Substitutions in an antibody Fv directed at a DUF3870 domain-containing protein

The target is a DUF3870 domain-containing protein from Eubacteriales, possibly a single domain of it. The site is largely helical, with adjoining loops and a short stretch of strand. All structures, and all gains, losses and neutral effects reported here, are computed rather than measured.

Target sequence: MEGKTHLFSGHAQLPKGIPMRDHLDRATALLEVDLERHIVVKASFITVLPHTSEFLSSIVKGYDLTQGIGPLIREIEGRAHLNSIRAFCKATEIAYEHYREYIKMLNSVDLDEAGFKSHC

Starting Fv: VH: EVQLVESGAEVKKPGASVKVSCKASGYTSDDFNIHWVRQAPGQRLEWMGWISMAIDLSKYSQKFQDRVTITRDTSASTAYMELSSLRSEDTAIYYCARLPNPNTKPWPGAPLWLSSYWGQGTLVTVSS VL: QSALTQPASVSGSPGQSITISCTGTSSDVEDRDLGSWFQQHPGKAPKLMLYDVSKRPSGVSSRFSGSKSGNTASLTISGLQAEDEADYYCSSRAYDNKVVFGGGTKLTVL

This is the structural model for those sequences.
């Protein structure tokens, strides 16, 4: 439980024929989550231009994951008018699914497994 | 429009359990948390706990922690509150509710999630 | 830990302004977010009047306003009307999303 944040990643294929695909094969989203408050404390996106990554991260930072990912995806799609945006939304959804699976696992495993994992 | 519809009134004997349902409609299924709040006749509101409809996470009031279980069925958009080892002082109206969540304030696309919606209330009467 | 203290009752005449206070007994000040208010008429579910100290949901009259200083939040109702006669509850949310309600204040409109 020391170091309350955990990192979850998601990757999705970028569309063929857009400029970003000439430099990156996949859209990548990283969510750093406070597992006590279930808030995204930091988000990172692998993009070609730093401005794109900073903009996407500014939308995601502070989001409360207990209310689901749908509202966040709608906000991203509504404000980031990029050819690649559906791929980054999918990457974000996949990172969220890893988070959901981790929470589900913590609630269903015995203390020894959870304790072993939390002492790394 | 979001609606929360609770199951009907219950009459129980001391020592029994009660399970109240709360069906949500008019929203996307993974958008909000459900809180359970009770109110005995003439008494104040008492918060009992909450559950996320999106992830496997629930939290309980310390007062009720030993006797309450809150669960969900996401395919039915329904939350459940089960209170065990009932006593006469558990006679109350039990509400499910969506309550304001200040953690969504840094996120600008959540004004609907800052609203509050309450079920109609479920009267649970415990008498011998 | 952390009861929210409200006066048991307040009263005012039609057209006047009244203020209801809500004070947290702080032992957990870093993570407590005091600032929601609910109105409850007899036999009805509570209705949210204010959140985040001073913000009004759609459909709530601008006669309802809120403020906060230190551990005390305040609900002010201006231009009192007979329909404002109700019970009023403040609430706060702890860092783990647990909720606390105040004891409630009965508002009587004379």
């Amino acid at each position: 439980m020391e170091g309350k944040t955990h990192l979850f990643s998601g990757h999705a294929q970028l569309p063929k024929g857009i400029p970003m695909r000439d430099h990156l094969d996949r859209a990548t989203a990283l969510l750093e989550v406070d597992l006590e408050r279930h808030i995204v404390v930091k988000a990172s996106f692998i993009t070609v231009l730093p401005h794109t990554s900073e903009f996407l991260s500014s939308i995601v930072k502070g989001y409360d994951l207990t209310q689901g990912i749908g509202p966040l995806i709608r906000e991203i799609e509504g404000r980031a008018h990029l050819n690649s945006i559906r791929a980054f939304c999918k990457a974000t959804e996949i990172a969220y699914e890893h988070y959901r699976e981790y929470i589900k696992m913590l609630n269903s495993v015995d203390l020894d497994e959870a304790g072993f994992k939390s002492h790394c | 429009e979001v609606q929360l519809v609770e199951s009907g009134a219950e009459v129980k004997k001391p020592g029994a359990s009660v399970k109240v349902s709360c069906k949500a409609s008019g929203y996307t299924s993974d958008d909000f948390n459900i809180h359970w709040v009770r109110q005995a006749p003439g008494q104040r509101l008492e918060w009992m706990g909450w559950i996320s409809m999106a992830i496997d996470l629930s939290k309980y009031s310390q007062k009720f922690q030993d006797r309450v279980t809150i669960t969900r069925d996401t395919s039915a958009s329904t939350a459940y509150m089960e209170l065990s080892s009932l006593r006469s002082e558990d006679t109350a109206i039990y509400y499910c509710a969506r309550l304001p969540n200040p953690n969504t304030k840094p996120w600008p696309g959540a004004p609907l999630w800052l609203s509050s919606y309450w079920g109609q209330g479920t009267l649970v009467t415990v008498s011998s | 830990q952390s009861a929210l203290t409200q006066p048991a009752s307040v009263s005012g005449s039609p057209g006047q302004s009244i203020t209801i206070s809500c004070t947290g007994t702080s032992s957990d000040v870093e993570d407590r977010d005091l600032g929601s208010w609910f109105q409850q008429h007899p036999g009805k579910a509570p209705k949210l009047m204010l959140y985040d100290v001073s913000k009004r949901p759609s459909g709530v009259s601008s006669r309802f306003s809120g403020s906060k200083s230190g551990n005390t939040a305040s609900l002010t109702i201006s231009g009192l009307q007979a329909e404002d006669e109700a019970d009023y509850y403040c609430s706060s949310r702890a860092y783990d999303n647990k909720v606390v309600f105040g004891g409630g204040t009965k508002l009587t409109v004379l």

Numbering is sequential along each chain. Antibody residues are marked heavy or light, and unmarked residues belong to the target. Initially, CDR-H2 lies against T66, Y99, R100 and N107, CDR-H1 reaches T66, P71 and R74, and CDR-H3 extends from D64 to E75. Light Y95 in CDR-L3 rests on R37. The starting Fv is the first lead.

A variant with heavy S52G, heavy G109N and light D31N is predicted to be a weaker binder than the current lead. Heavy S52 in CDR-H2 packs against T66 and hydrogen-bonds to its backbone, and glycine does neither, a plausible cause of the decline. Heavy N109 only grazes E75 and G78, and light N31 makes no lasting contact.

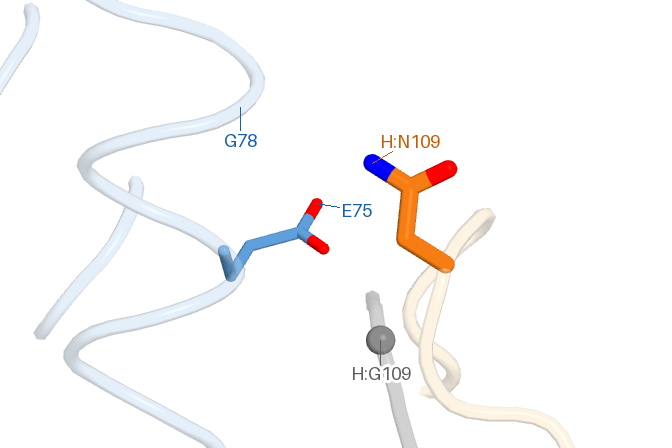
Heavy G109N near E75 and G78, with the old side chain gray, the new one orange and target residues blue. Only one of the repeated predictions is pictured each time, with dashes for its possible hydrogen bonds; a bond that most other predictions lack is treated as absent in the text.

For heavy I55V, A110S and W113Y, the predicted result is improved binding. The shorter valine in CDR-H2 gives up T66 and R100, keeps Y99 and gains I103, perhaps fitting this hydrophobic helix face better. In CDR-H3, heavy Y113 preserves packing on P71 and heavy S110 brushes E75. Heavy D30 also comes to rest on P71. The individual contributions cannot be separated, and all three substitutions enter the current lead.

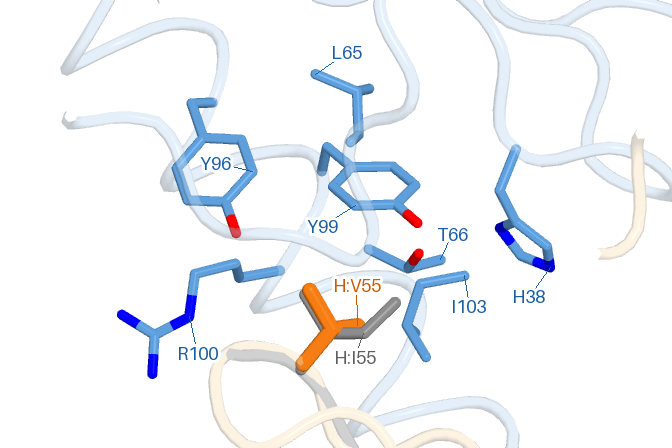
Heavy I55V with T66, Y99, R100 and I103.

In the modelled complex, a variant with heavy D30T, light Y95R and light D96N binds about as favorably as the current lead. Heavy D30 loses its P71 packing and R74 salt bridge, but neighboring heavy D31 takes over both, which may compensate. Light R95 no longer packs on R37 and, like light N96, just touches E36. The lead is retained.

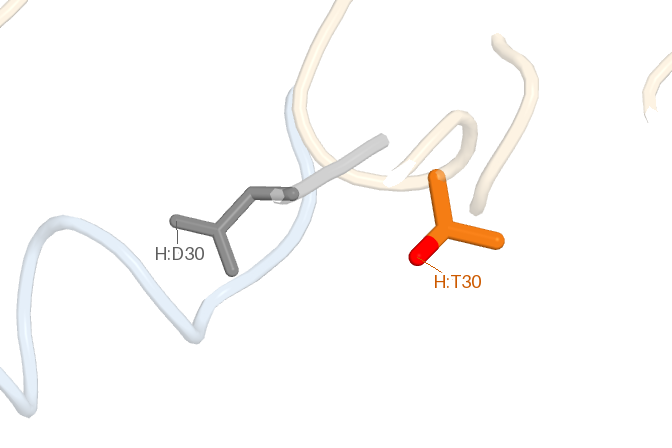
Heavy D30T, with no target residue close enough to be drawn.

The computed change for heavy D31E, L57P and S110P with light Y95R is a large decrease in binding. Heavy E31 pairs with R74, but only in place of heavy D30. Light R95 forms a salt bridge with D34 while approaching the like-charged R37. Heavy P57 loses the leucine's packing on H38, and adjacent heavy D56 loses a hydrogen bond to N107, suggesting that proline distorts CDR-H2.

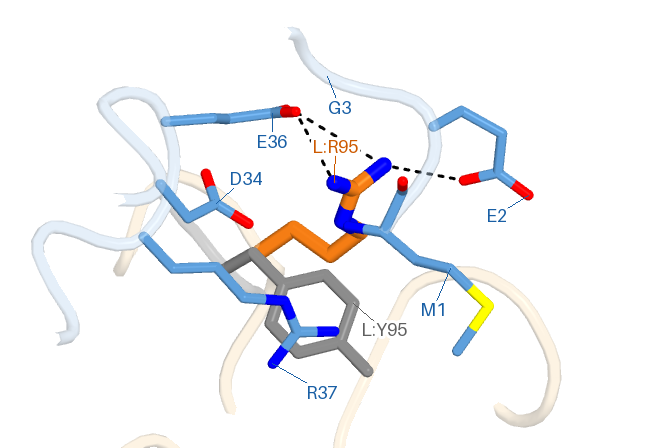
Light Y95R with D34, E36 and R37.

Built from the current lead, the variant with heavy A54N, light D31I and light Y95R is expected to be the weaker binder. Heavy N54 keeps the backbone hydrogen bond to R100 and adds packing on Q67 and G68. However, neither new light residue holds a contact, light N97 loses its hydrogen bond to T66, and light R32 nears R37, where repulsion may offset the gains.

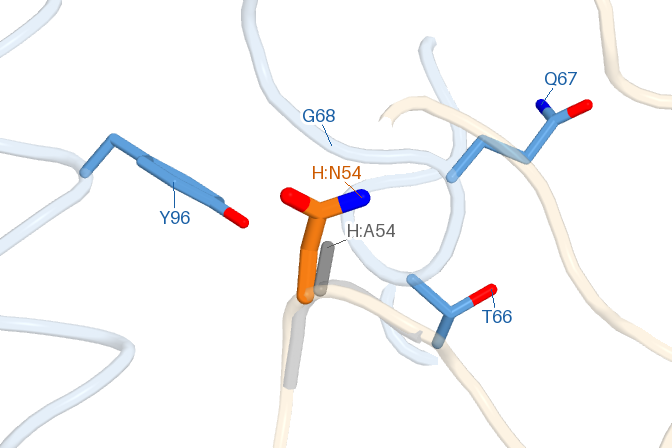
Heavy A54N with T66, Q67, G68 and Y96.

With heavy L57M, heavy Y113R and light D96I, the prediction is poorer binding. Heavy M57 retains H38 and also reaches T66, while light I96 remains peripheral. Heavy R113 loses the tyrosine's packing on P71. A charged side chain may be a poor substitute for an aromatic ring beside this nonpolar residue.

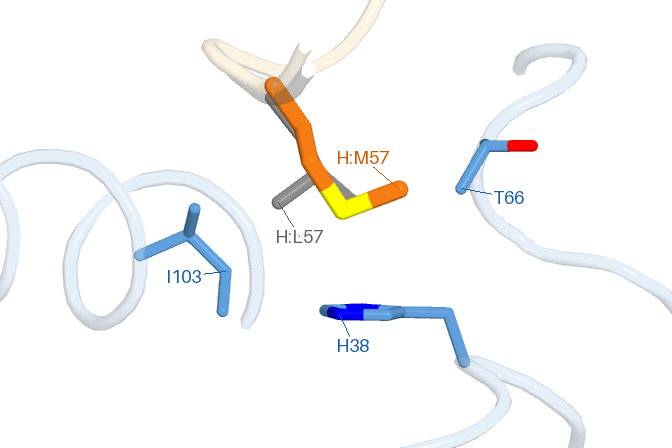
Heavy L57M with H38, T66 and I103.

Modelled with the target, the heavy S52T, N103Q, P106R and Y113D variant binds far less favorably than the current lead. Heavy Q103 gains hydrogen bonds to R37 and D64, but the pose shifts. Heavy T52 keeps a hydroxyl yet loses the bond to the T66 backbone, heavy D113 leaves P71, and heavy R106 brings positive charge near R37. Any of these could contribute.

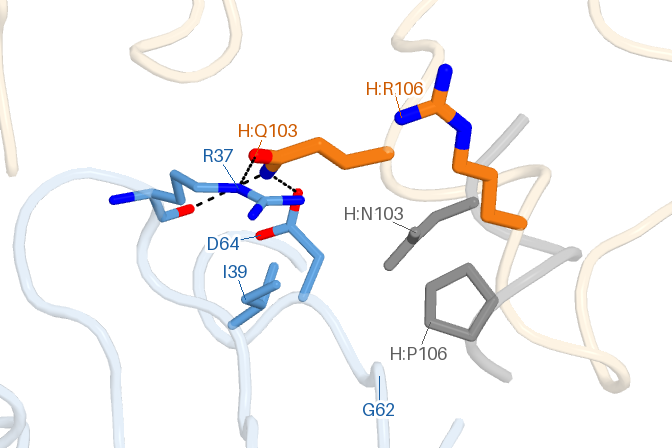
Heavy N103Q and P106R with R37, I39, G62 and D64.

For heavy D30E, L112W and Y113W, the predicted change in binding is essentially none. Heavy E30 gives up P71 and the R74 salt bridge, and heavy W113 loses steady contact. Heavy W112 covers R74 as well as the P71 its leucine predecessor touched, possibly balancing these losses. The lead stays the same.

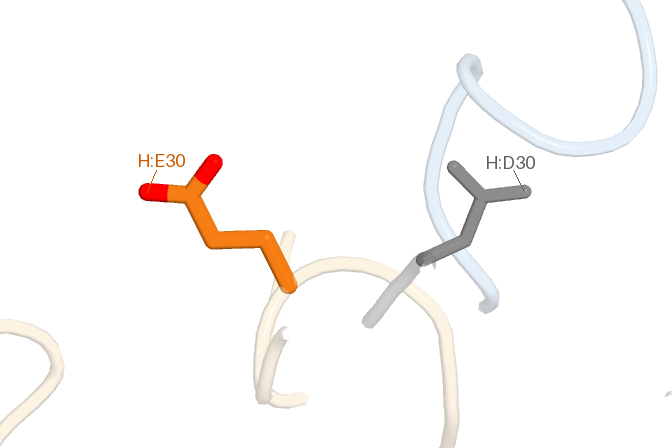
Heavy D30E, with no target residue within drawing range.

The variant carrying heavy D30E, S52V and V55N is predicted to be much weaker than the current lead. No reliable pose emerges, so its contacts are unknown. Heavy D30E appeared in the preceding neutral variant, so suspicion falls on CDR-H2, where heavy V52 lacks the hydroxyl that meets T66 and heavy N55 puts a polar amide at the position facing Y99 and I103.

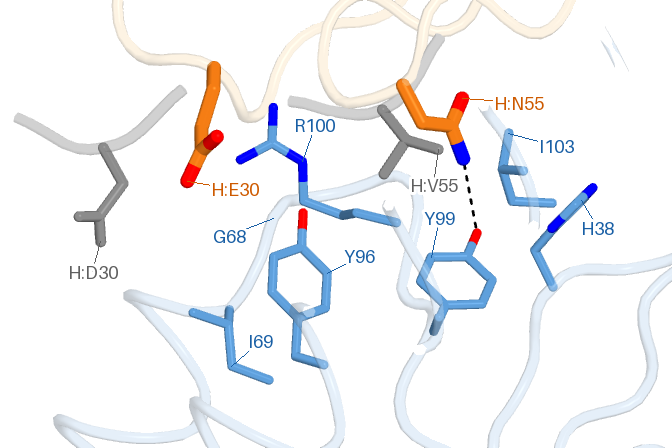
Heavy V55N and D30E with Y96, Y99, R100 and I103.

Heavy S52G, heavy N103E and light Y95N together give markedly poorer predicted binding. Heavy E103 gains a salt bridge with R37, which light N95 now scarcely touches. Meanwhile T66 loses its contacts with heavy S52, its packing with heavy N33 and its hydrogen bond with light N97. The new charge pair apparently cannot make up for this.

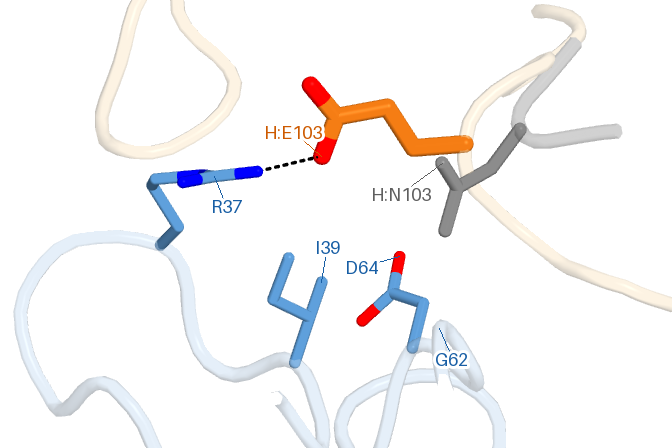
Heavy N103E with R37, I39, G62 and D64.

By computation, the heavy S52D, P106F, L112R and Y113E variant binds much less favorably than the current lead. Its placement is too uncertain to assign contacts. Charges replace both the serine at T66 and the leucine and tyrosine on P71, and shedding water from such groups could be costly.

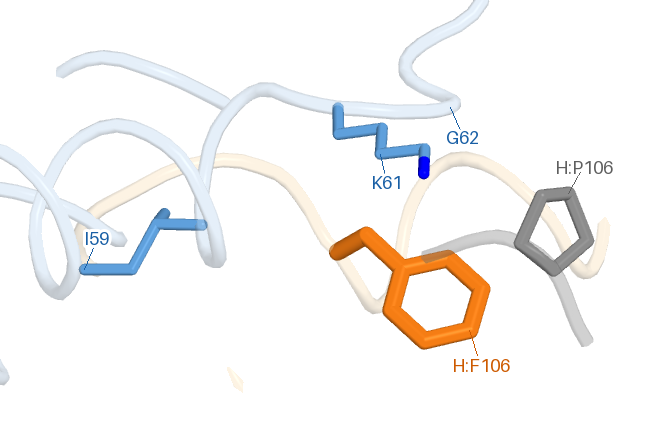
Heavy P106F laid onto the earlier pose, with I59, K61 and G62.

The estimated effect of heavy D30T, V55I and L112G with light Y95D is a decrease in binding. Heavy I55 regains T66 and R100 at the expense of I103, heavy G112 leaves P71, and light D95 sits near the like-charged E36. The pose shifts, and heavy A54 and D56 lose hydrogen bonds to R100 and N107. This is consistent with a preference for valine at heavy position 55, without isolating it.

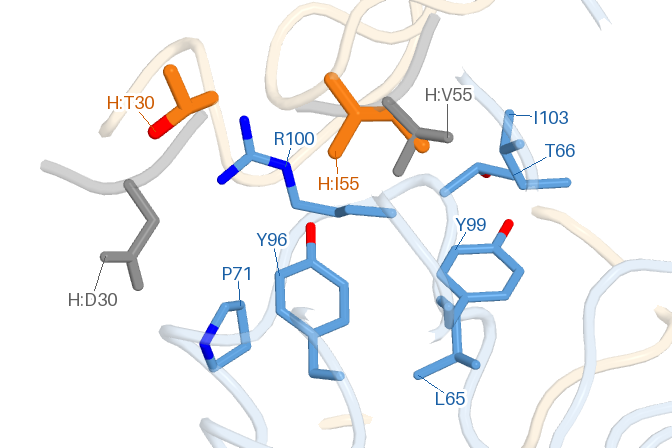
Heavy V55I and D30T with T66, P71, Y99, R100 and I103.

Relative to the current lead, the variant with heavy L112G, heavy Y113W and light K98V is predicted to be neither stronger nor weaker. Heavy G112 again loses P71, but heavy W113 packs there, and light position 98 stays out of contact. The leucine thus seems dispensable in this setting. These substitutions are not carried forward.

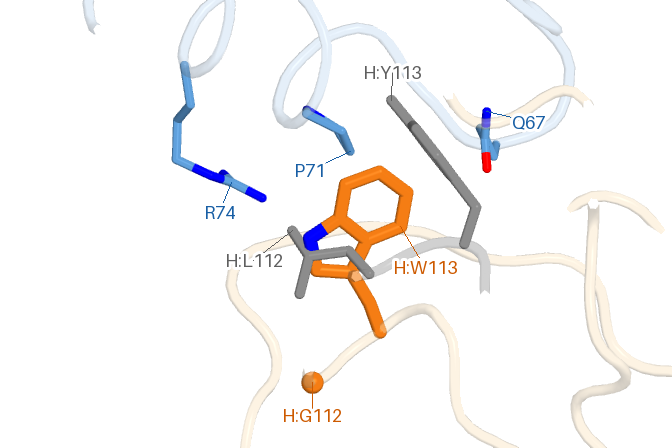
Heavy Y113W and L112G with Q67, P71 and R74.

For heavy F32Y, T104N and G109F with light Y95S, the modelled outcome is improved binding. Where glycine made no steady contact, heavy F109 lays its ring over E75, G78 and R79 and hydrogen-bonds to E75 through its backbone. The missing side chain of G78 probably leaves room for the ring. Heavy N104 and N101 gain hydrogen bonds to Q67, heavy P108 packs on E75, and heavy S110 bonds to the P71 backbone. Heavy Y32 and light S95 touch the target only lightly. The gain belongs to the set, which becomes the current lead.

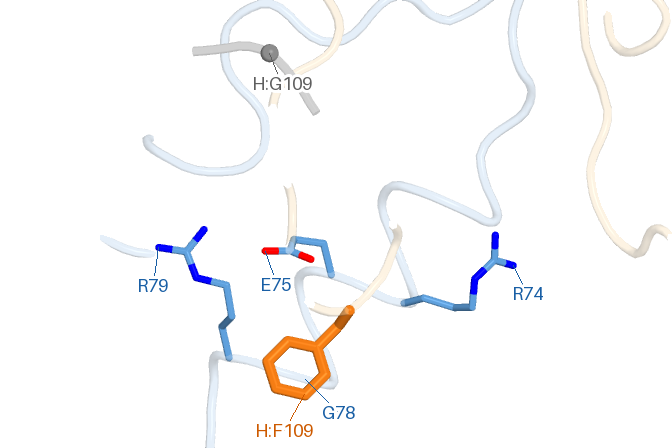
Heavy G109F with R74, E75, G78 and R79.

In the predicted complex, the heavy N33I, N103D, P108S and S110N variant binds less favorably than the current lead. Heavy I33 trades a hydrogen bond to T66 for packing on T66 and Q67. Heavy S108 and N110 lose their hold on E75 and P71, and heavy D103 has no steady partner. The pose shifts and CDR-H3 loses hydrogen bonds to D64, Q67 and E75, suggesting that the replaced residues help position this loop.

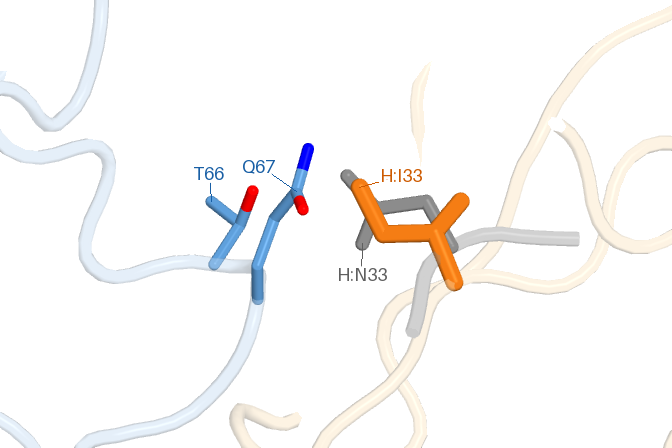
Heavy N33I with T66 and Q67.

The calculated change for heavy Y32F, V55F and L112V with light D96Y is a large drop in binding. Heavy F55 touches T66 and R100 in addition to Y99 and I103, and light Y96 engages E36. Yet heavy V112 leaves P71, heavy N101 releases Q67, and heavy A54 and D56 lose hydrogen bonds to R100 and N107. As with isoleucine, extra bulk at heavy position 55 may displace CDR-H2.

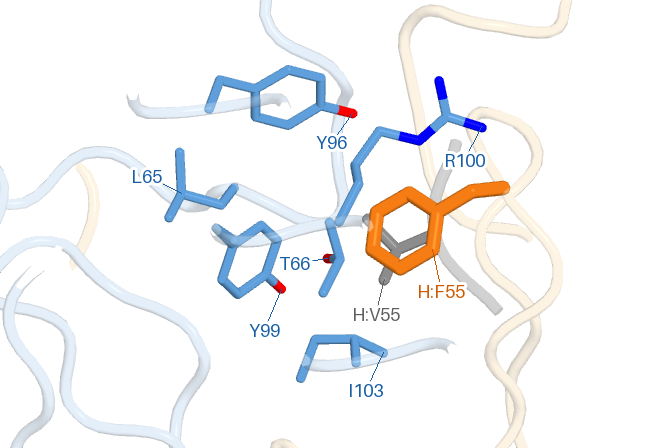
Heavy V55F with T66, Y99, R100 and I103.

The best design overall carries heavy F32Y, I55V, T104N, G109F, A110S and W113Y with light Y95S. It is predicted to bind far better than the starting Fv, and its interface is modelled with confidence.

Final Fv: VH: EVQLVESGAEVKKPGASVKVSCKASGYTSDDYNIHWVRQAPGQRLEWMGWISMAVDLSKYSQKFQDRVTITRDTSASTAYMELSSLRSEDTAIYYCARLPNPNNKPWPFSPLYLSSYWGQGTLVTVSS VL: QSALTQPASVSGSPGQSITISCTGTSSDVEDRDLGSWFQQHPGKAPKLMLYDVSKRPSGVSSRFSGSKSGNTASLTISGLQAEDEADYYCSSRASDNKVVFGGGTKLTVL

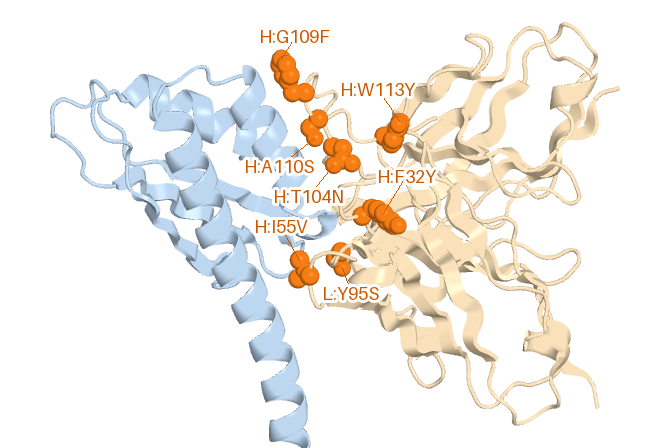
The final complex, with the target pale blue, the Fv pale orange and side chains that differ from the start as orange spheres.

Although no substitution was tested alone, the predictions favor an interface carried by the heavy chain. Around T66 they favor small hydrogen-bonding side chains, heavy S52 and N33, alongside packing by heavy W50. Every variant replacing heavy S52 fares worse. They favor a compact hydrophobe, heavy V55, against Y99 and I103, with heavy A54 and D56 bonded to R100 and N107 and heavy L57 on H38. In CDR-H3 they favor the amides of heavy N101 and N104 at D64 and Q67, and heavy W107, P108, F109 and S110 along the helix from P71 to R79, with an aromatic ring over G78.

The predictions argue against bulkier or polar residues at heavy position 55, proline at heavy position 57, charge at heavy position 113, and like charges near E36 or R37. Added salt bridges at the edge of the site do not make up for lost CDR-H2 hydrogen bonds in the variants examined.